Tuning a minibinder against the bacterial ATP synthase epsilon chain

The target is the bacterial ATP synthase epsilon chain: MSSATMTTENTFKFALVSPERILMSEDIKMVTVPGDDGDFGVLPNHAPLLSSLRDGIAVILRADGTEEKVFVSGGFADVNDNVCTILAEDAAALSDLDRAALEAEREKTSEHLKMVDEEEHDDLIKRTRLVRKLERIETKLALIA

The starting binder is: PSELEKIYRKVARRALEFLEKNGDKYLNPEEYEELIKELKKILKIDDEDELIEKVFDFLAKYIKKFQ

In silico complex, binder last:
């Protein structure tokens, strides 16, 4: 590596998406992801891969050398032809997490769960989704503690 | 279709392509045909929310067979 364009050299296309939106779509140098069998790194020209991810932090090294840390949950990584895509049921950049907002969402979700337990007996699908949502909120709160 | 929908379709097509090229190494013939059929059905879904749900459901069930 000699000089001027280090930030654009040796990159690959990266996309991070949830069911609701595209969180990131840019050229990056590297992403480290929480694979089910251990963390692994994706670099340019990585071999084809389709893998499940455990709940955890993806660490993105951007083309300009800055890092971005993103919580992912219910995720999968697809790598091919110098493109990496992470799909995640829930994802949030750590820099975007707000304690007060998470605490408010925790309170609201806990109240919804209480109502389901009192008024919608045996709605196990809804209950499971709310419990999973609370687990994700607690994990996010722990990450920014 | 939205850019979000395009990304999920691309992942589904990638999974289908992988199975078509390599699936006989990991799957018996009945599993192979079933998974190929299921991905082709997913790719025909028009509704974005249904497509996304089915892609996640498929990967959650079967991704270990791709490894």
């Amino acid at each position: 590596m000699s000089s001027a364009t280090m930030t654009t050299e040796n990159t690959f296309k990266f996309a991070l998406v949830s069911p609701e939106r595209i969180l990131m779509s840019e050229d990056i140098k590297m992403v480290t992801v929480p694979g089910d069998d251990g963390d692994f790194g994706v670099l340019p020209n990585h071999a084809p891969l389709l893998s499940s991810l455990r709940d955890g932090i993806a660490v993105i090294l951007r083309a300009d050398g800055t890092e971005e840390k993103v919580f992912v949950s219910g995720g999968f990584a697809d790598v091919n032809d110098n493109v990496c895509t992470i799909l995640a049921e829930d994802a949030a950049a750590l820099s975007d997490l707000d304690r007060a907002a998470l605490e408010a969402e925790r309170e609201k979700t806990s109240e919804h769960l209480k109502m389901v337990d009192e008024e919608e007996h045996d709605d196990l699908i809804k209950r499971t989704r709310l419990v999973r949502k609370l687990e994700r909120i607690e994990t996010k709160l722990a990450l920014i503690a | 279709p939205s850019e979000l929908e395009k990304i999920y379709r691309k992942v589904a097509r990638r999974a289908l392509e992988f199975l078509e090229k390599n699936g006989d190494k990991y799957l018996n013939p009945e599993e192979y045909e079933e998974l190929i059929k299921e991905l082709k059905k997913i790719l025909k879904i028009d509704d974005e929310d249904e497509l996304i749900e089915k892609v996640f459901d498929f990967l959650a069930k079967y991704i270990k067979k791709f490894q």

All structures and binding effects here are computed, not measured.

Round 1. Is Y8I+F56N likely to hurt the interaction with the target?

Prediction: Yes, severely. In the starting design, our template, binder Tyr8 (helix 1) lies against target Val17 and Leu87 and hydrogen-bonds to the Ser18 backbone. Binder Phe56 (helix 3) covers target Pro19, Phe76 and Leu87 through Glu89. Without both rings the binder cannot be placed reliably, though their separate roles are unresolved.

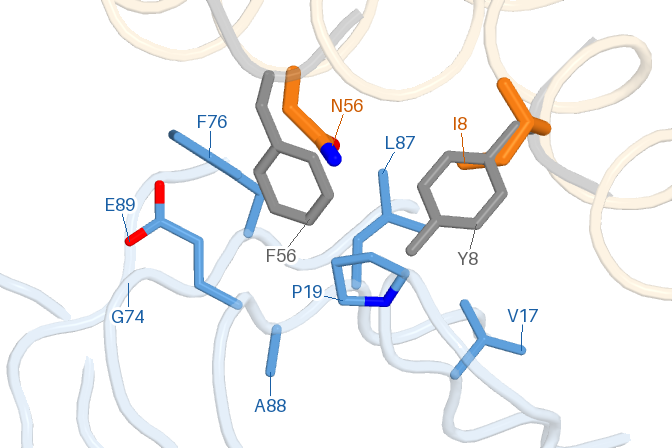
Y8I+F56N overlaid on the earlier pose near target Val17, Phe76 and Leu87, with old side chains gray, new ones orange and target residues blue. Only one of the repeated predictions is pictured each time, with dashes for its possible hydrogen bonds; the description keeps to bonds found in a majority of the models.

Round 2. Does I63L improve binding?

Prediction: Yes, it does. In helix 3, leucine keeps isoleucine's contacts with target Leu50, Ser51 and Phe76 but leaves Ser52. Binder Gln67 shifts its hydrogen bond from target Ser51 to the Leu50 backbone. Branching farther from the backbone may suit both the helix and this largely nonpolar patch. This variant becomes the template.

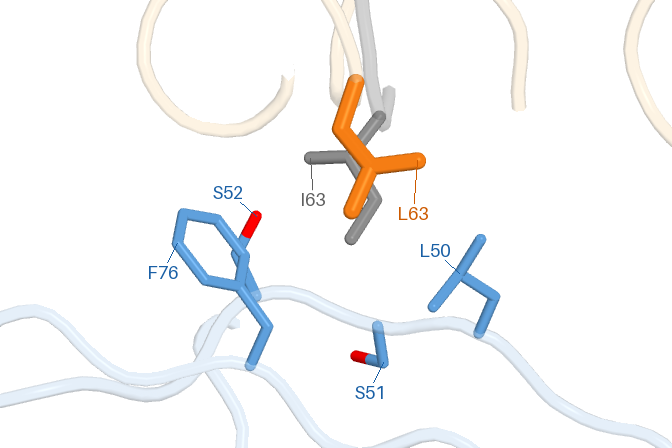
I63L beside target Leu50, Ser51, Ser52 and Phe76.

Round 3. If I52A+A60Y were made, would binding suffer?

Prediction: Yes, greatly. Both sites lie in helix 3. Alanine still meets target Pro19, as Ile52 did, and Tyr60 rests on target Phe76, which Ala60 only grazed. These contacts do not explain the drop.

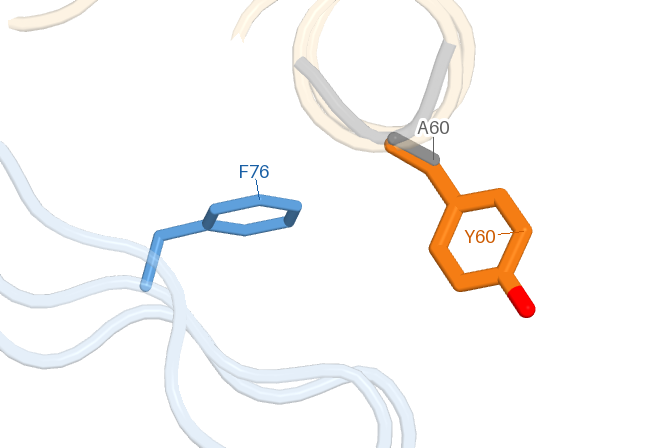
A60Y beside target Phe76.

Round 4. What does Y8E do to binding?

Prediction: It weakens binding sharply. Binder Tyr8 contacted target Val17, Ser18 and Leu87; with glutamate, no dependable pose emerges. A charge is probably a poor substitute for a ring on this hydrophobic surface.

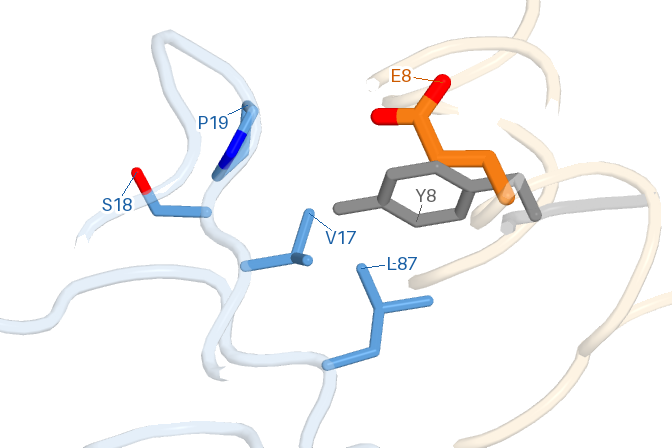
Y8E near target Val17, Ser18, Pro19 and Leu87.

Round 5. Would one expect L4A+R14F to bind less well than the template?

Prediction: Yes, much less well. In helix 1, Leu4 nestled against target Val17 and Glu20 through Ile22, while Arg14 formed a salt bridge with target Asp78 and a hydrogen bond to the Val79 backbone. The variant's placement is uncertain. Reduced packing or a ring at a polar site could be responsible.

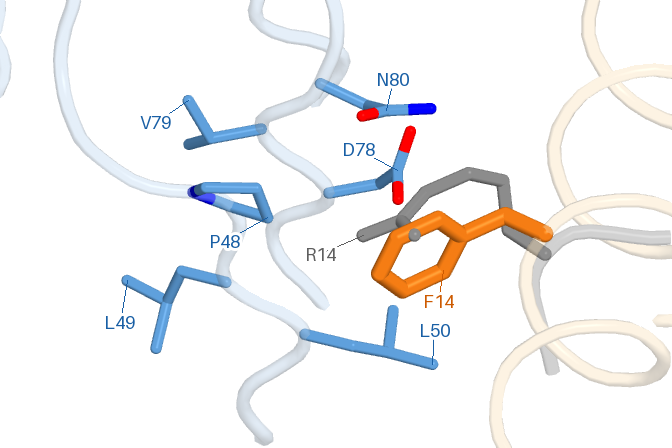
R14F near target Asp78, Val79 and Asn80.

Round 6. Is binding diminished with L59P?

Prediction: Yes, drastically. Binder Leu59 leaned on target Phe76, whereas proline makes no lasting contact, and binder Phe56 loses Phe76 too. Lacking a backbone amide hydrogen, proline probably distorts helix 3.

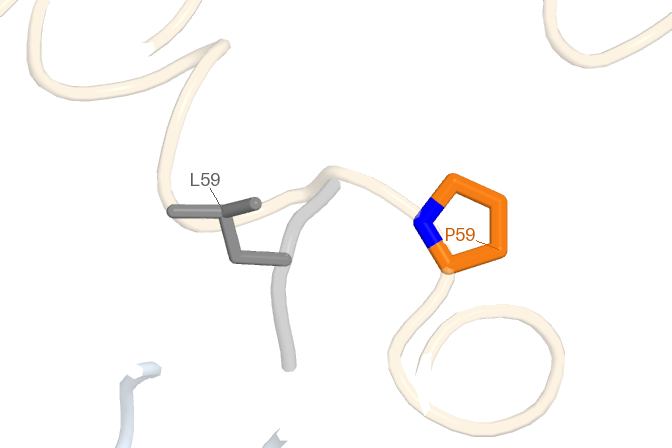
L59P with the old binder overlaid on the new pose and no target residue near enough to draw.

Round 7. Is R14N likely to hurt the interaction?

Prediction: No, it probably stays the same. Asparagine gives up arginine's salt bridge and backbone bond, but hydrogen-bonds to target Asp78 and still touches Asn80. A neutral polar group seems sufficient. The template keeps Arg14.

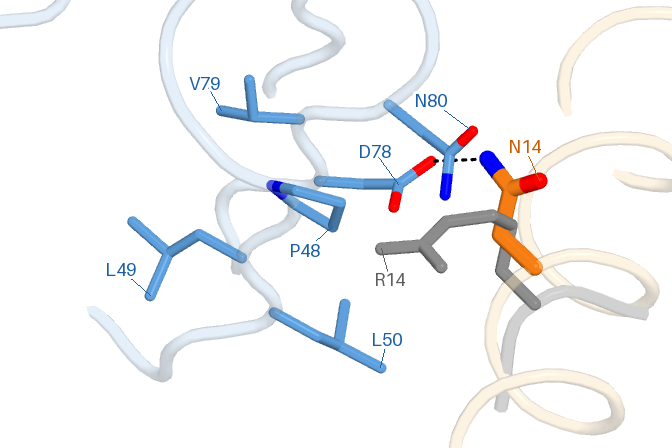
R14N beside target Asp78, Val79 and Asn80.

Round 8. Does R14G+A15H improve binding?

Prediction: No, it is neither better nor worse. Glycine drops arginine's bonds and only brushes target Asn80. Next door, Ala15 scarcely reached target Leu50, but histidine packs there and hydrogen-bonds to Asp78, perhaps compensating.

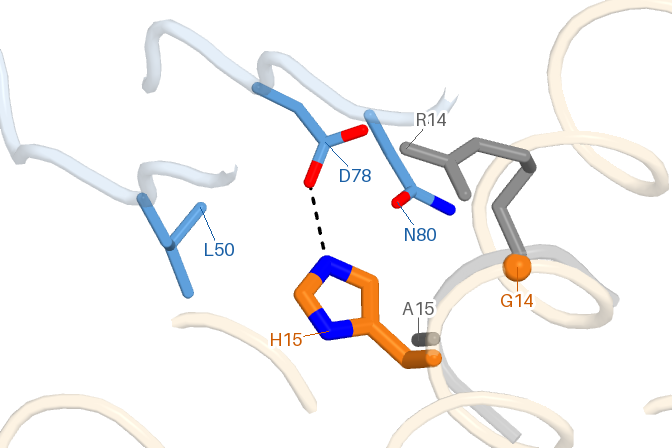
R14G+A15H near target Leu50, Asp78 and Asn80, with the old binder overlaid on the new pose.

Round 9. If V11I were made, would binding suffer?

Prediction: No, it would hold steady. This helix 1 position keeps its contacts with target Thr85 and Leu87 and now reaches Asp78. The extra carbon apparently fits without benefit.

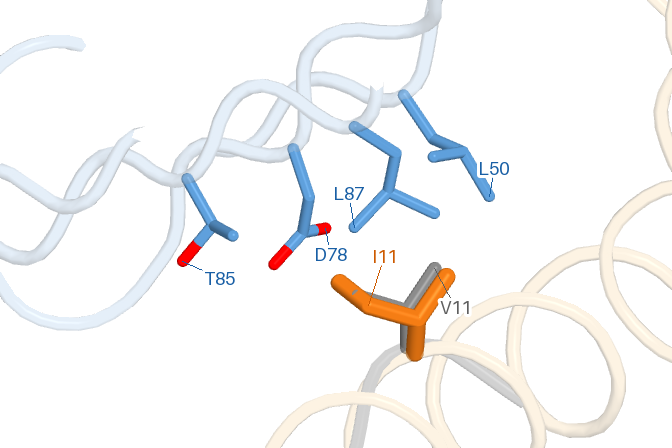
V11I beside target Asp78, Thr85 and Leu87.

Round 10. What does L4Y+L63M do to binding?

Prediction: It weakens binding greatly. Tyr4 retains leucine's partners and adds hydrogen bonds to the target backbone from Glu20 to Ile22. Met63 keeps its predecessor's contacts and adds target Ser52. Binder Gln67 loses its bond to target Leu50, but the contacts offer no clear reason for so large a fall.

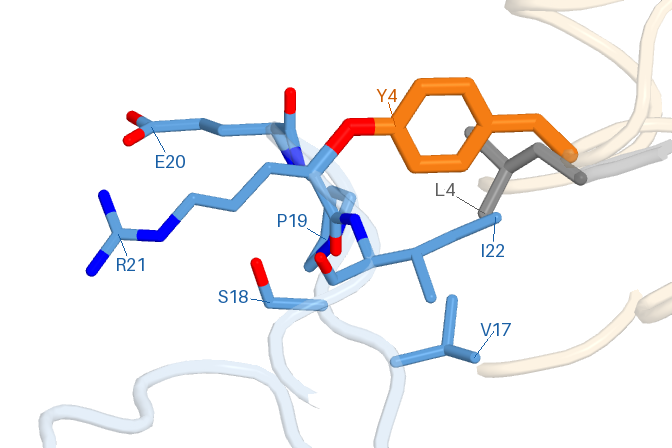
L4Y beside target Val17, Glu20, Arg21 and Ile22.

Round 11. Would one expect L4N+L63H to bind less well than the template?

Prediction: Yes, far weaker binding is expected. Asn4 leaves target Val17 and Glu20 and hydrogen-bonds to the backbone of Ser18 and Pro19. His63 trades target Ser51 for Ser52, and binder Lys64 loses its salt bridge to target Asp36. Histidine's polarity beside target Leu50 and Phe76 may be costly, but neither mutation is isolated.

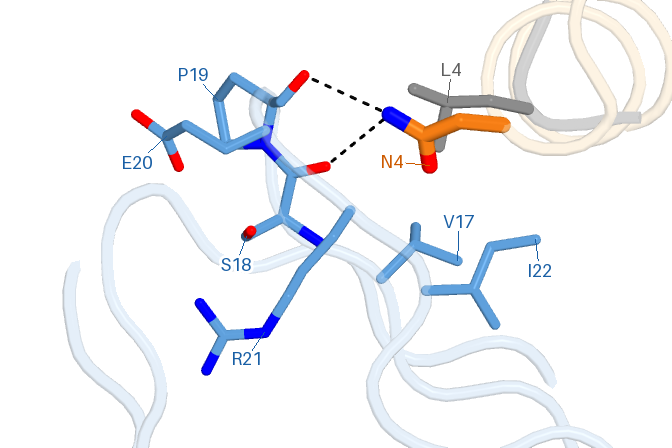
L4N beside target Ser18, Pro19, Arg21 and Ile22.

Round 12. Is binding diminished with I52M?

Prediction: Yes, it is diminished. Methionine touches target Pro19 just as isoleucine did, so the contacts give no explanation. The stiffer, branched isoleucine may simply fit better.

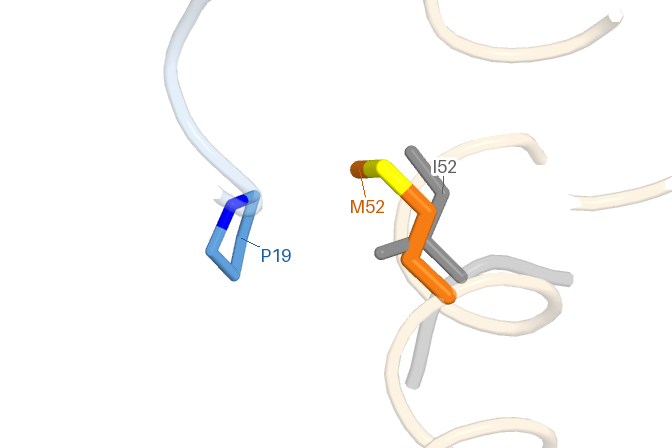
I52M beside target Pro19.

Round 13. Is L4E+F56Y likely to hurt the interaction?

Prediction: No, it probably changes little. Glu4 loses target Glu20 but keeps Val17, Arg21 and Ile22, and its charge may suit that arginine. Tyr56 preserves phenylalanine's contacts and adds a hydrogen bond to the backbone of target Ala88. A gain at one site could mask a loss at the other.

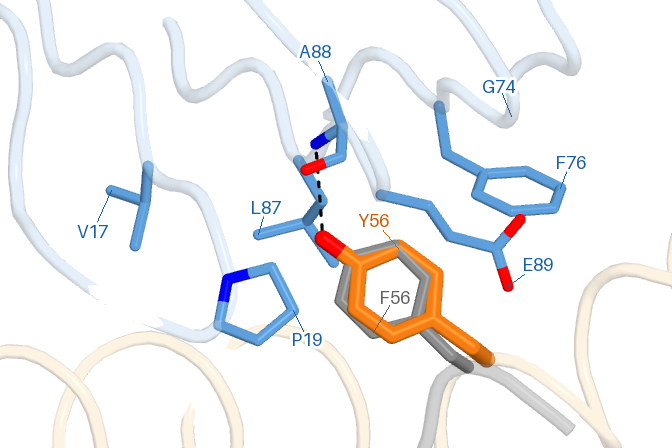
F56Y beside target Pro19, Phe76, Leu87, Ala88 and Glu89.

Round 14. Does Y8F+F56M improve binding?

Prediction: No, it stays about level. Phe8 packs as tyrosine did without bonding to target Ser18, suggesting that the ring matters more than the hydroxyl. Met56 loses target Pro19 but covers the rest of phenylalanine's patch. The template still differs from the start only by I63L.

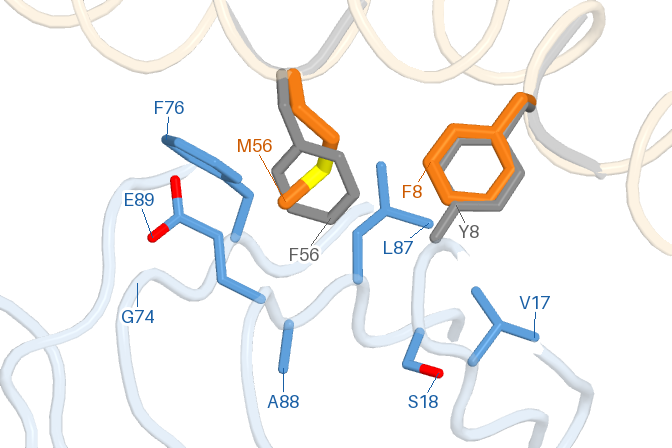
Y8F+F56M near target Val17, Ser18, Phe76 and Leu87.

Round 15. If R14N+D24P were made, would binding suffer?

Prediction: No, it would improve. Asn14 again replaces the salt bridge to target Asp78 with a hydrogen bond. Position 24 in helix 1 has no lasting target contact before or after, yet binder Glu17 now hydrogen-bonds to target Asn80 and binder Phe18 meets target Leu50. Since R14N alone was neutral, the proline appears to make the difference, perhaps by adjusting the helix. Both mutations join the template.

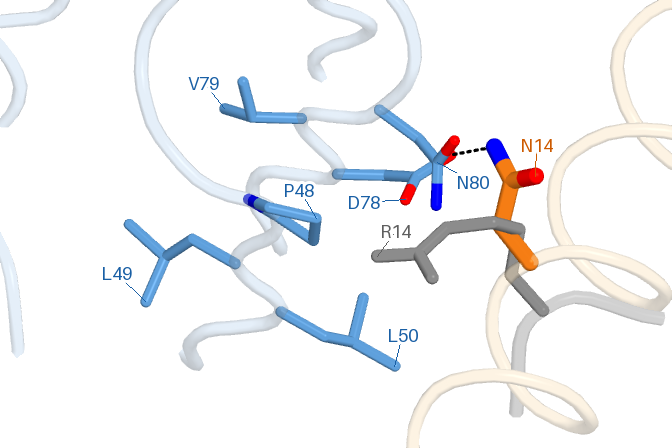
R14N near target Leu50, Asp78 and Asn80.

Round 16. What does I7V+L59F do to binding?

Prediction: Nothing notable. Shortening position 7 in helix 1 keeps target Val17 but loses Ile22, while the larger Phe59 reaches target Leu87 as well as Phe76. These small shifts in hydrophobic packing may cancel.

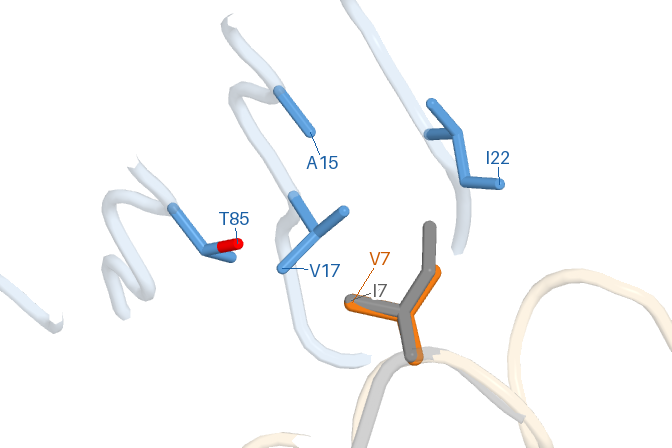
I7V near target Val17 and Ile22.

Round 17. Would one expect E3D+N14L to bind less well than the template?

Prediction: Yes, by a wide margin. Position 3 in helix 1 only skims target Ile22 either way. Leu14 still touches target Asn80 but cannot hydrogen-bond to Asp78, and the link from binder Glu17 to Asn80 disappears. A greasy side chain at this polar site is the likelier cause, though it is not tested alone.

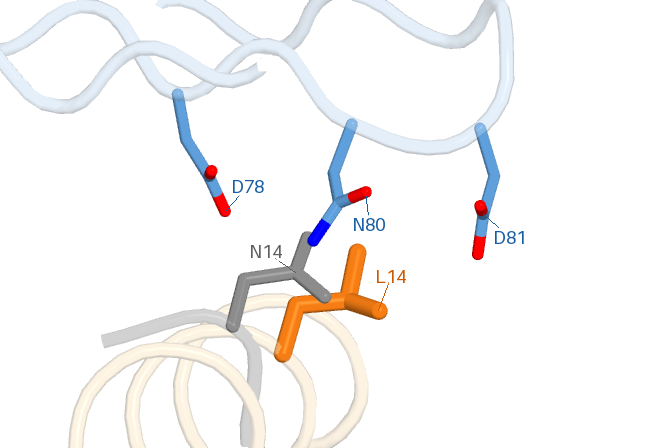
N14L near target Asp78, Asn80 and Asp81.

Round 18. Is binding diminished with L4M+I52F?

Prediction: Yes, it is reduced. Met4 exchanges target Val17 for Pro19, and Phe52 sits on Pro19 as isoleucine did. The decline echoes I52M, although either mutation could contribute.

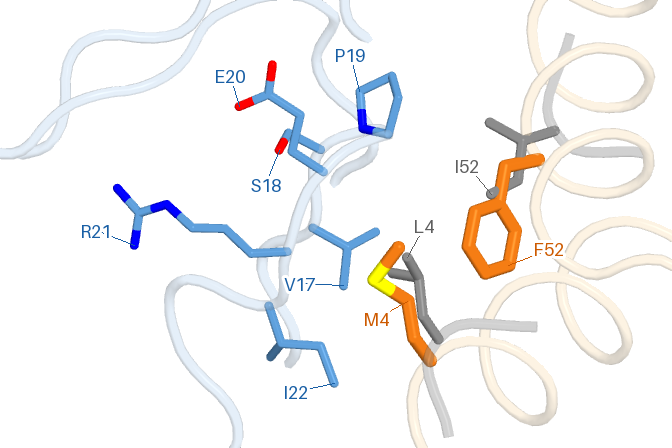
L4M+I52F near target Val17, Pro19 and Ile22.

The best design overall carries R14N+D24P+I63L and is predicted to bind better than the start: PSELEKIYRKVARNALEFLEKNGPKYLNPEEYEELIKELKKILKIDDEDELIEKVFDFLAKYLKKFQ

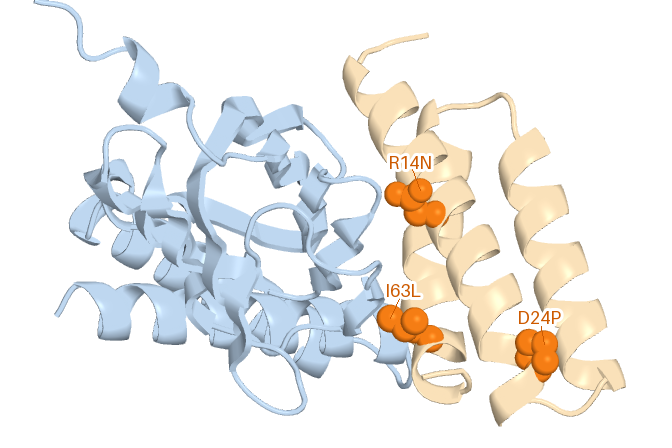
The final complex, with the target pale blue, the binder pale orange and side chains that differ from the start as orange spheres.

What does this target want from a binder? The predictions favor hydrophobic coverage of its strands by helices 1 and 3. That means an aromatic ring at binder position 8 against target Val17 and Leu87, and a large, mostly nonpolar residue at 56 against target Phe76 and Leu87. Isoleucine is preferred at 52 and leucine at 63, supported by nonpolar side chains at 7, 11 and 59. Leucine remains a sound choice at 4, where every alternative came with a second mutation.

At the polar edge, the predictions favor a hydrogen-bond partner for target Asp78, best supplied by binder Asn14 in combination with Pro24. They argue against glutamate at 8, proline at 59, methionine at 52 and, less certainly, bulky nonpolar residues at 14. Extra contacts or hydrogen bonds alone do not ensure better predicted binding.